The target is a protein from Pseudomonadota that contains a HicB-like antitoxin domain. Its binding site combines beta strands, neighbouring loops and one face of a helix.

Target sequence: MLFRYPVAIEIGNEKTAYGVVVPDLPGVFSAGDTLEDALANAEEAILFALEDIVESGADIPPPTELEWMMLGKGGKGGPKRFPPSRWGWFVVNVDTGKLTAKAVRLNITLPEPLLKAIDKRVSAIGGTRSGYLAALAQRDLNKHRAA

The binder is a 90-residue miniprotein that meets this site with its third and fourth helices.

Starting sequence: SLKMNEENIKERLKELDRAAGVEGAGKKMFEVIEETGISEREALFVVQELIEIAIELKEKGLSPEEIGEKLSELIDKLRAYLKRRREKRQ

In silico complex, binder last:
Amino acid sequence: MLFRYPVAIEIGNEKTAYGVVVPDLPGVFSAGDTLEDALANAEEAILFALEDIVESGADIPPPTELEWMMLGKGGKGGPKRFPPSRWGWFVVNVDTGKLTAKAVRLNITLPEPLLKAIDKRVSAIGGTRSGYLAALAQRDLNKHRAA
Amino acid sequence: SLKMNEENIKERLKELDRAAGVEGAGKKMFEVIEETGISEREALFVVQELIEIAIELKEKGLSPEEIGEKLSELIDKLRAYLKRRREKRQ
């Protein structure tokens, strides 16, 4: 599932970086020495912000249509804030499947003696607490799926 | 030189507090610049954009306290992103 966020990029030169603003995600900034770097950095910055939103349980803000953003409809974007003499508009595609395919943060409660035993085992074999639990769960699921 | 670079960033951070109408965001953003090691070029861009946000919020009628709180939230999110970016590339 692709979300298409409009981004405003201040055109860089020898003195200034290519700077990126994402009006649908206030406070998300990126920059780069080239346009291509700035766009790649913008994708990473957007994904990071969306991970934070999903983790908090909030809905991902829907992208504004590019034309609306360029014209300043809805109180975001527009040529007064982003004059075409200094800024260009681009679209950054973000695959929200990457968000759902990433590890999900969750809070669980375990009895303290069990948690201590898990941590002792993890220290002995290497890895992380969450990796240990995931590996055990996957093994059990595979065992009950295999005929 | 170094003196001019420090004065430029510090002056922009003072402008951020003036735009907000309350002190705090400038100091917090300076800490982020030091902690994350972003370039002067990136730091100046980000501070300018925070100033623009403060101006827009003031035009929408938010109080200095509300603007300061909003800026603090944005800077916290920026700090988290920049630290992750630094770790990922290191």

All structures and binding effects here are computed, so experiments might show something different. Each step mutates the baseline, the best binder so far.

## Step 1: Positions 46 and 74

Are V to E at position 46 and L to N at position 74 good or bad for binding? Bad, the prediction says. Binder V46, on helix 3, rests against target F29, and L74, on helix 4, against target G27. Their polar replacements hardly reach the target, suggesting that this patch prefers nonpolar partners.

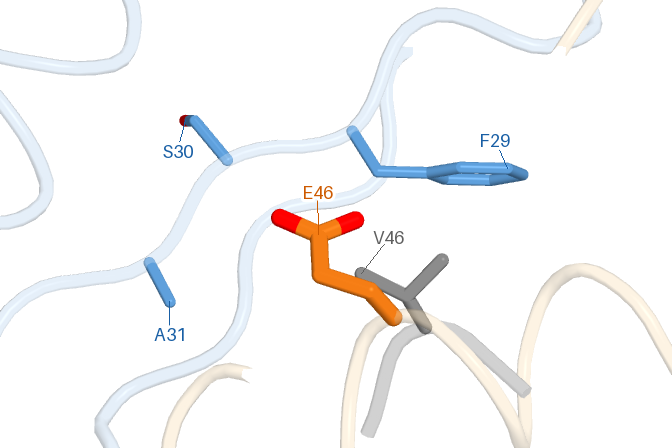
V to E at position 46, with the old side chain gray, the new one orange and target F29, S30 and A31 blue. Each close-up shows one of several predicted models, with close polar atoms joined by dashes; the description keeps to bonds found in a majority of the models.

## Step 2: Positions 46 and 80

Do V to F at position 46 and A to F at position 80 make the binder stick better? No, predicted binding stays roughly where it was, and the baseline stands. Binder F46 reaches beyond target F29 to S30 and A31, while F80 keeps target F48 and adds R145. More contact does not guarantee a gain.

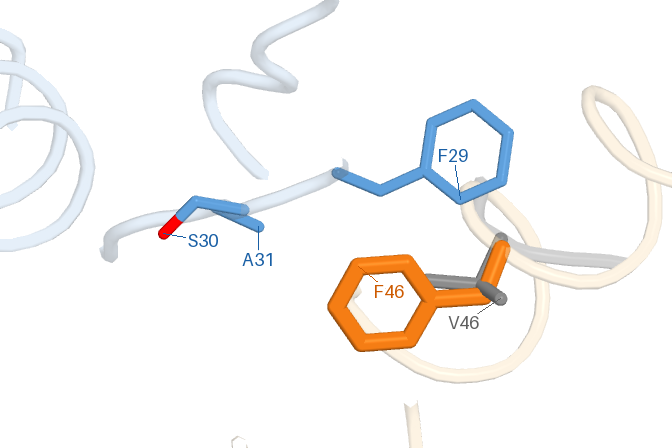
V to F at position 46 near target F29, S30 and A31, with the old binder overlaid on the new pose.

## Step 3: Position 52

How does E to Q at position 52 rate? Beneficial, by prediction, and it joins the baseline. Both side chains lie against target R81 from helix 3, so the contacts do not explain the gain. Removing a charge may ease repulsion from the binder's own E49 and E56.

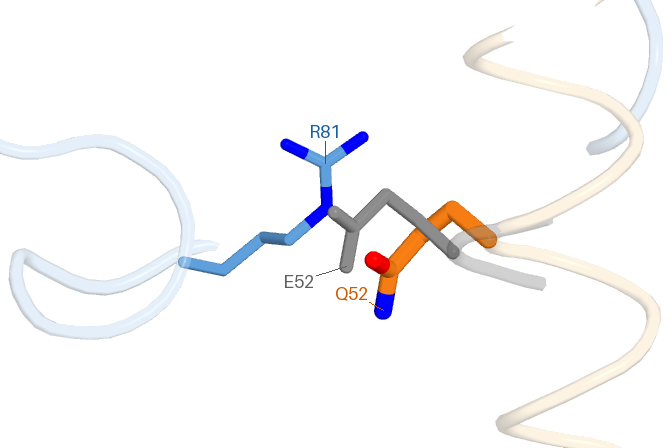
E to Q at position 52 beside target R81.

## Step 4: Positions 45 and 53

Good or bad: F to D at position 45 with I to H at position 53? Very bad for predicted binding. On helix 3, binder F45 covers target G19, V20, V21 and W87, whereas aspartate meets only A17. Histidine gives up isoleucine's contact with target F29. Either loss of nonpolar packing could be responsible.

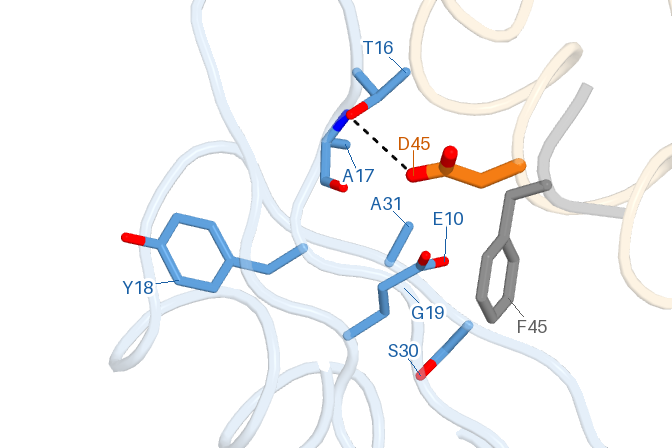
F to D at position 45, with target residues including A17 and G19.

## Step 5: Positions 74 and 84

Do L to I at position 74 and R to N at position 84 strengthen binding? Yes, modelled binding improves, and both helix 4 mutations are kept. Binder I74 still touches target G27, and N84 stays against target F48 but loses arginine's salt bridge to E51. These contacts offer no clear reason for the improvement.

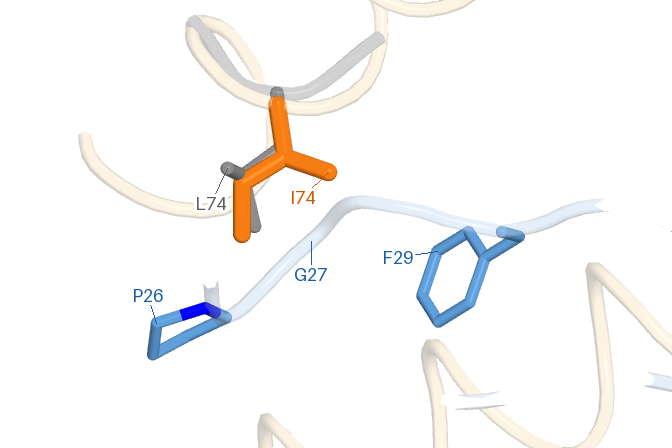
L to I at position 74 near target P26, G27 and F29.

## Step 6: Position 81

How would you rate Y to E at position 81? Most likely harmful, according to the prediction. The helix 4 tyrosine lies across target E44, A45 and F48. Glutamate still meets the latter two, but removes the ring and brings a negative charge close to target E44, which probably repels it.

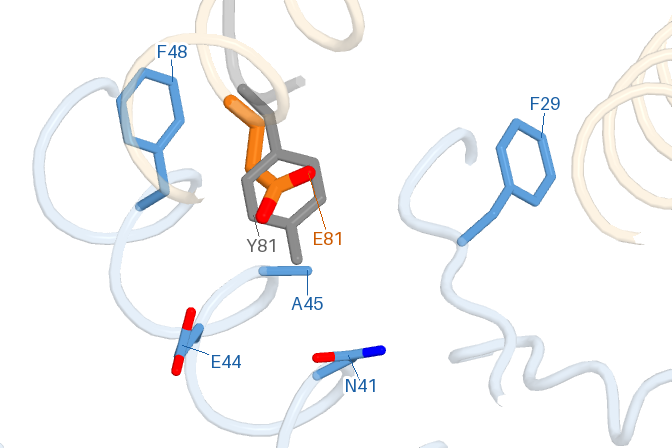
Y to E at position 81, with target residues including E44, A45 and F48.

## Step 7: Position 84

Is N to R at position 84 good or bad? Neither, as computed, so N84 stays. Restoring arginine recovers the salt bridge to target E51 without evident benefit. This reversal points to binder I74 as the likelier source of the gain in step 5.

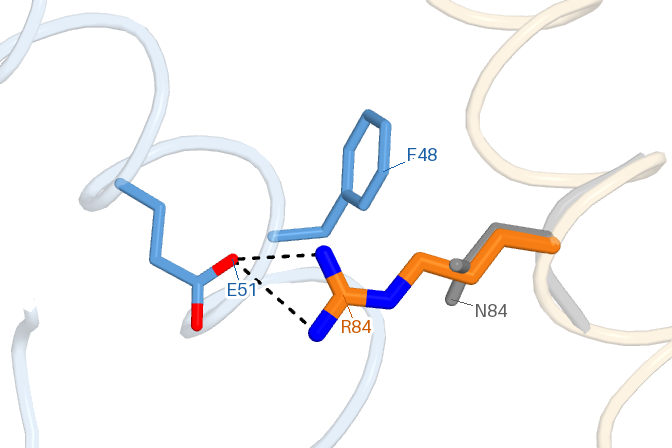
N to R at position 84 beside target F48 and E51.

## Step 8: Position 45

Does F to N at position 45 tighten binding? No, predicted binding worsens. Asparagine hydrogen-bonds to the backbone of target A17 and touches A31, but leaves the surface that the ring covers. The new bond apparently cannot repay that loss.

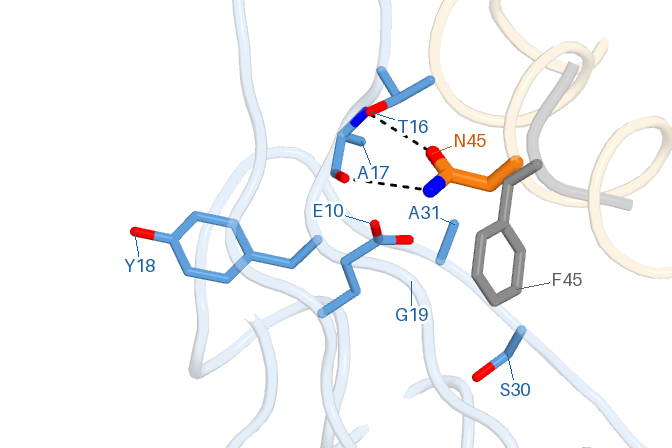
F to N at position 45, with target residues including A17, G19 and A31.

## Step 9: Positions 41 and 85

How do R to Y at position 41 and R to K at position 85 rate? Neutral in the prediction, so neither is kept. On helix 3, tyrosine gives up the salt bridge to target D33 and backbone bonds to N13 and T16, but hydrogen-bonds to target E10, A17 and G19. Binder K85 engages target N41 and E44 as binder R89 releases them. Gains and losses may cancel.

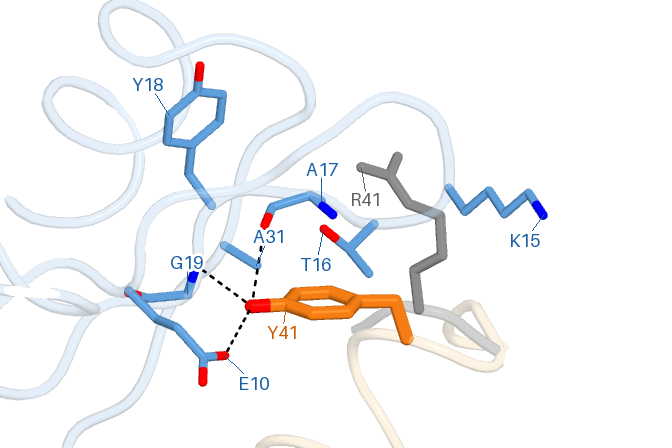
R to Y at position 41, with target residues including E10, A17 and G19.

## Step 10: Position 49

Good or bad: E to S at position 49? Bad, with a large predicted loss. From helix 3, glutamate lies against target V21 and F29 and forms a salt bridge with R81. Serine retains only F29, and binder Q52 also loses touch with target R81. Both length and charge probably matter.

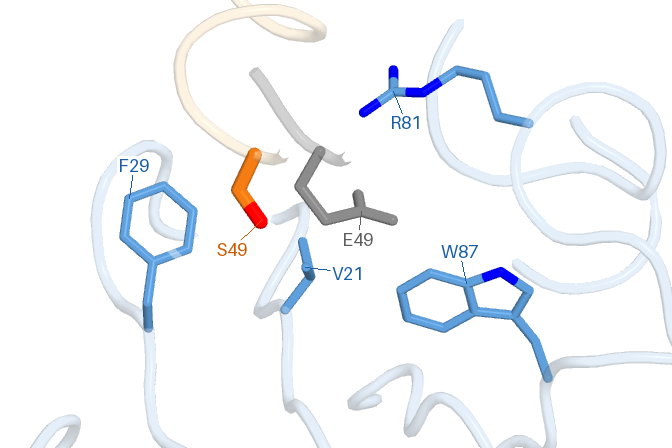
E to S at position 49 near target V21, F29, R81 and W87.

## Step 11: Position 45

Does T in place of F at position 45 help the binder stick? No, computed binding is weaker. Like asparagine, threonine bonds to the backbone of target A17 and touches A31. It seems too small to cover the strand surface as the ring does.

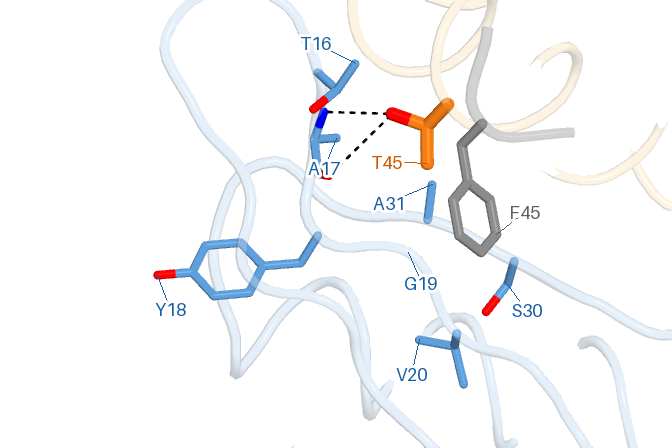
F to T at position 45, with target residues including A17, V20 and A31.

## Step 12: Positions 42 and 46

How would you rate E to Q at position 42 with V to M at position 46? The pair is predicted to be beneficial and enters the baseline. Binder Q42 extends from target A31 to A17 and G32 and hydrogen-bonds to D33, an acid that should suit an amide better than another acid. Binder M46 keeps target F29 and adds S30. Nearby, binder I74 and L78 settle against target F29, and binder Y81 bonds to target S30. Neither mutation can be credited alone.

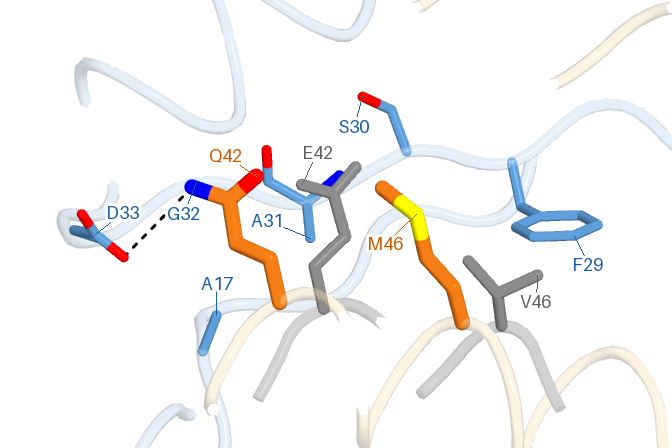
E to Q at position 42 and V to M at position 46, with target A17 and F29 through D33.

## Step 13: Positions 42 and 89

Are Q to A at position 42 and R to Y at position 89 good or bad? Bad, and by a wide predicted margin. Alanine loses the bond to target D33 and only grazes A17 and A31. On helix 4, tyrosine drops the bond to target N41 and replaces the E44 salt bridge with a hydrogen bond. Binder Y81 and R85 also let go of target S30, suggesting that a wider polar network is disturbed.

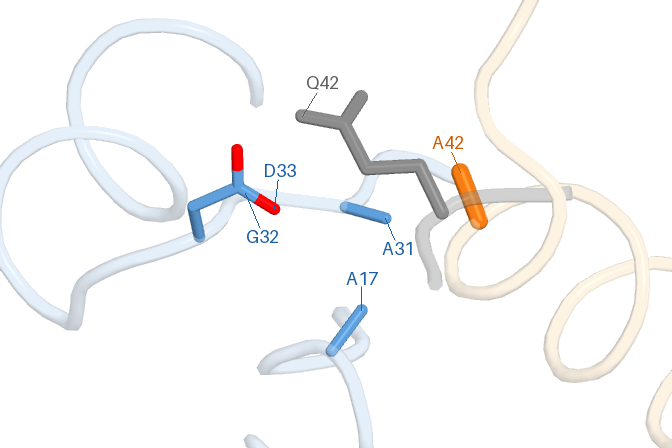
Q to A at position 42 near target A17, A31, G32 and D33.

## Step 14: Position 45

Does F to L at position 45 improve the binder's grip? No, modelled binding is far worse. Leucine keeps target G19 but misses V20 and W87. Being nonpolar is apparently insufficient without the ring's breadth and reach.

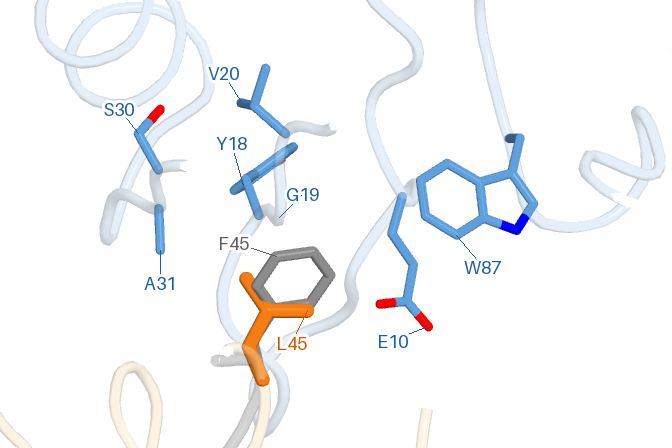
F to L at position 45, with target residues including G19, V20 and W87.

## Step 15: Positions 41 and 80

How do R to H at position 41 and A to L at position 80 rate? Very harmful, the prediction says. Histidine trades arginine's bonds to target N13, T16 and D33 for a backbone bond to K15. Leucine, like alanine, touches target F48. The contacts cast suspicion on position 41, though leucine may contribute.

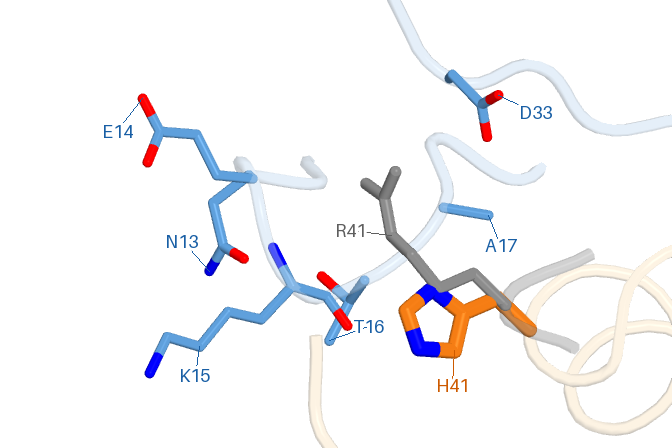
R to H at position 41 beside target N13 through A17 and D33.

## Step 16: Position 41

Good or bad: R to W at position 41? Bad, with a steep fall in predicted binding. Tryptophan rests on target T16 and A17 without the backbone bonds or the D33 salt bridge. Bulk seems a poor substitute for polar bonds at this loop.

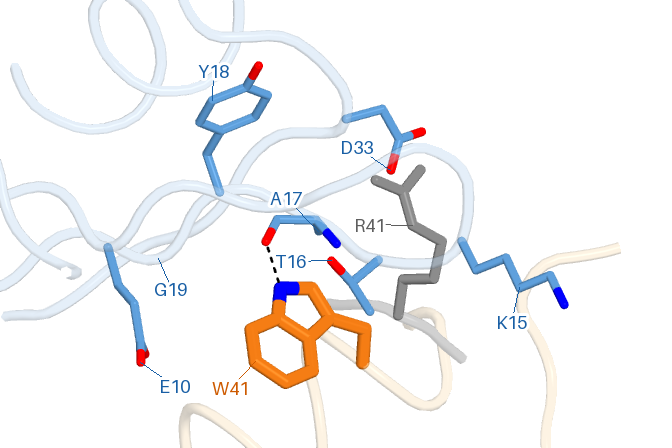
R to W at position 41, with target residues including T16, A17 and D33.

## Step 17: Positions 41 and 46

Do R to K at position 41 and M to H at position 46 make the binder stick better? No, binding is expected to weaken. Lysine keeps the charge and the backbone bond to target N13, but loses the bonds to T16 and D33. Histidine still meets target F29 and S30, though it is more polar than methionine. Either mutation could account for the decline.

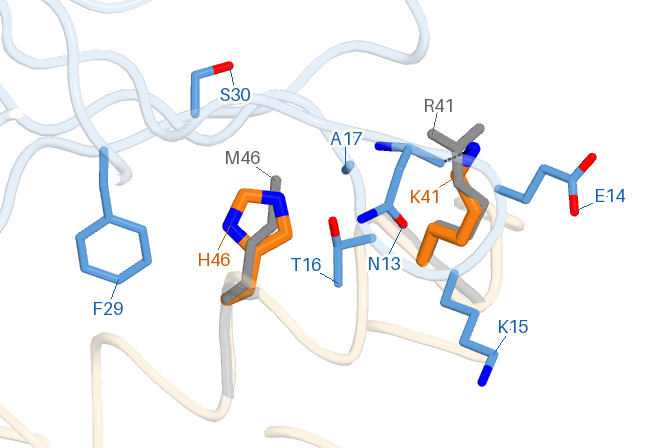
R to K at position 41 and M to H at position 46 near target N13 through A17, F29 and S30, with the old binder overlaid on the new pose.

## What the predictions favor

The best design is the baseline from step 12, predicted to bind far better than the start, with a confidently modelled interface. It carries E to Q at positions 42 and 52, V to M at position 46, L to I at position 74 and R to N at position 84.

Final sequence: SLKMNEENIKERLKELDRAAGVEGAGKKMFEVIEETGISERQALFMVQELIQIAIELKEKGLSPEEIGEKLSEIIDKLRAYLKNRREKRQ

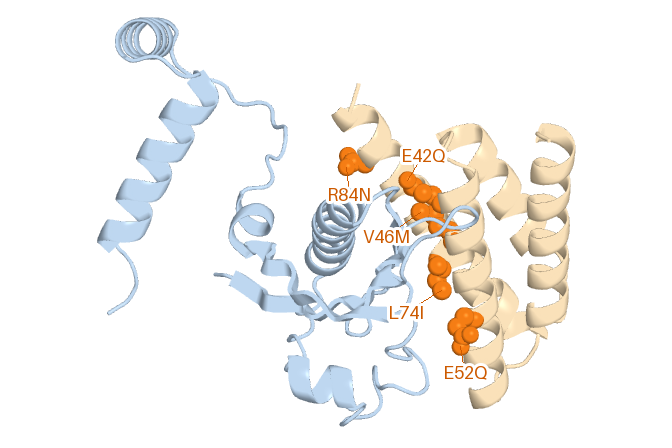
The final complex, with the target pale blue, the binder pale orange and side chains that differ from the start as orange spheres.

On binder helix 3, the predictions favor arginine at 41 to bond with the target's loop backbone and D33, phenylalanine at 45 to cover its strands, and glutamate at 49 to pair with its R81. They also favor neutral glutamine at 52, and glutamine at 42 together with methionine at 46. On helix 4, they favor nonpolar isoleucine at 74 near target G27 and F29, and tyrosine at 81 against the target's helix. Position 84 accepts either asparagine or arginine.

The predictions argue against smaller side chains at 45, serine at 49, an acid facing target E44, and polar replacements at 46 and 74 together. They also discourage giving up the polar bonds of positions 41, 42 and 89 unless comparable ones take their place.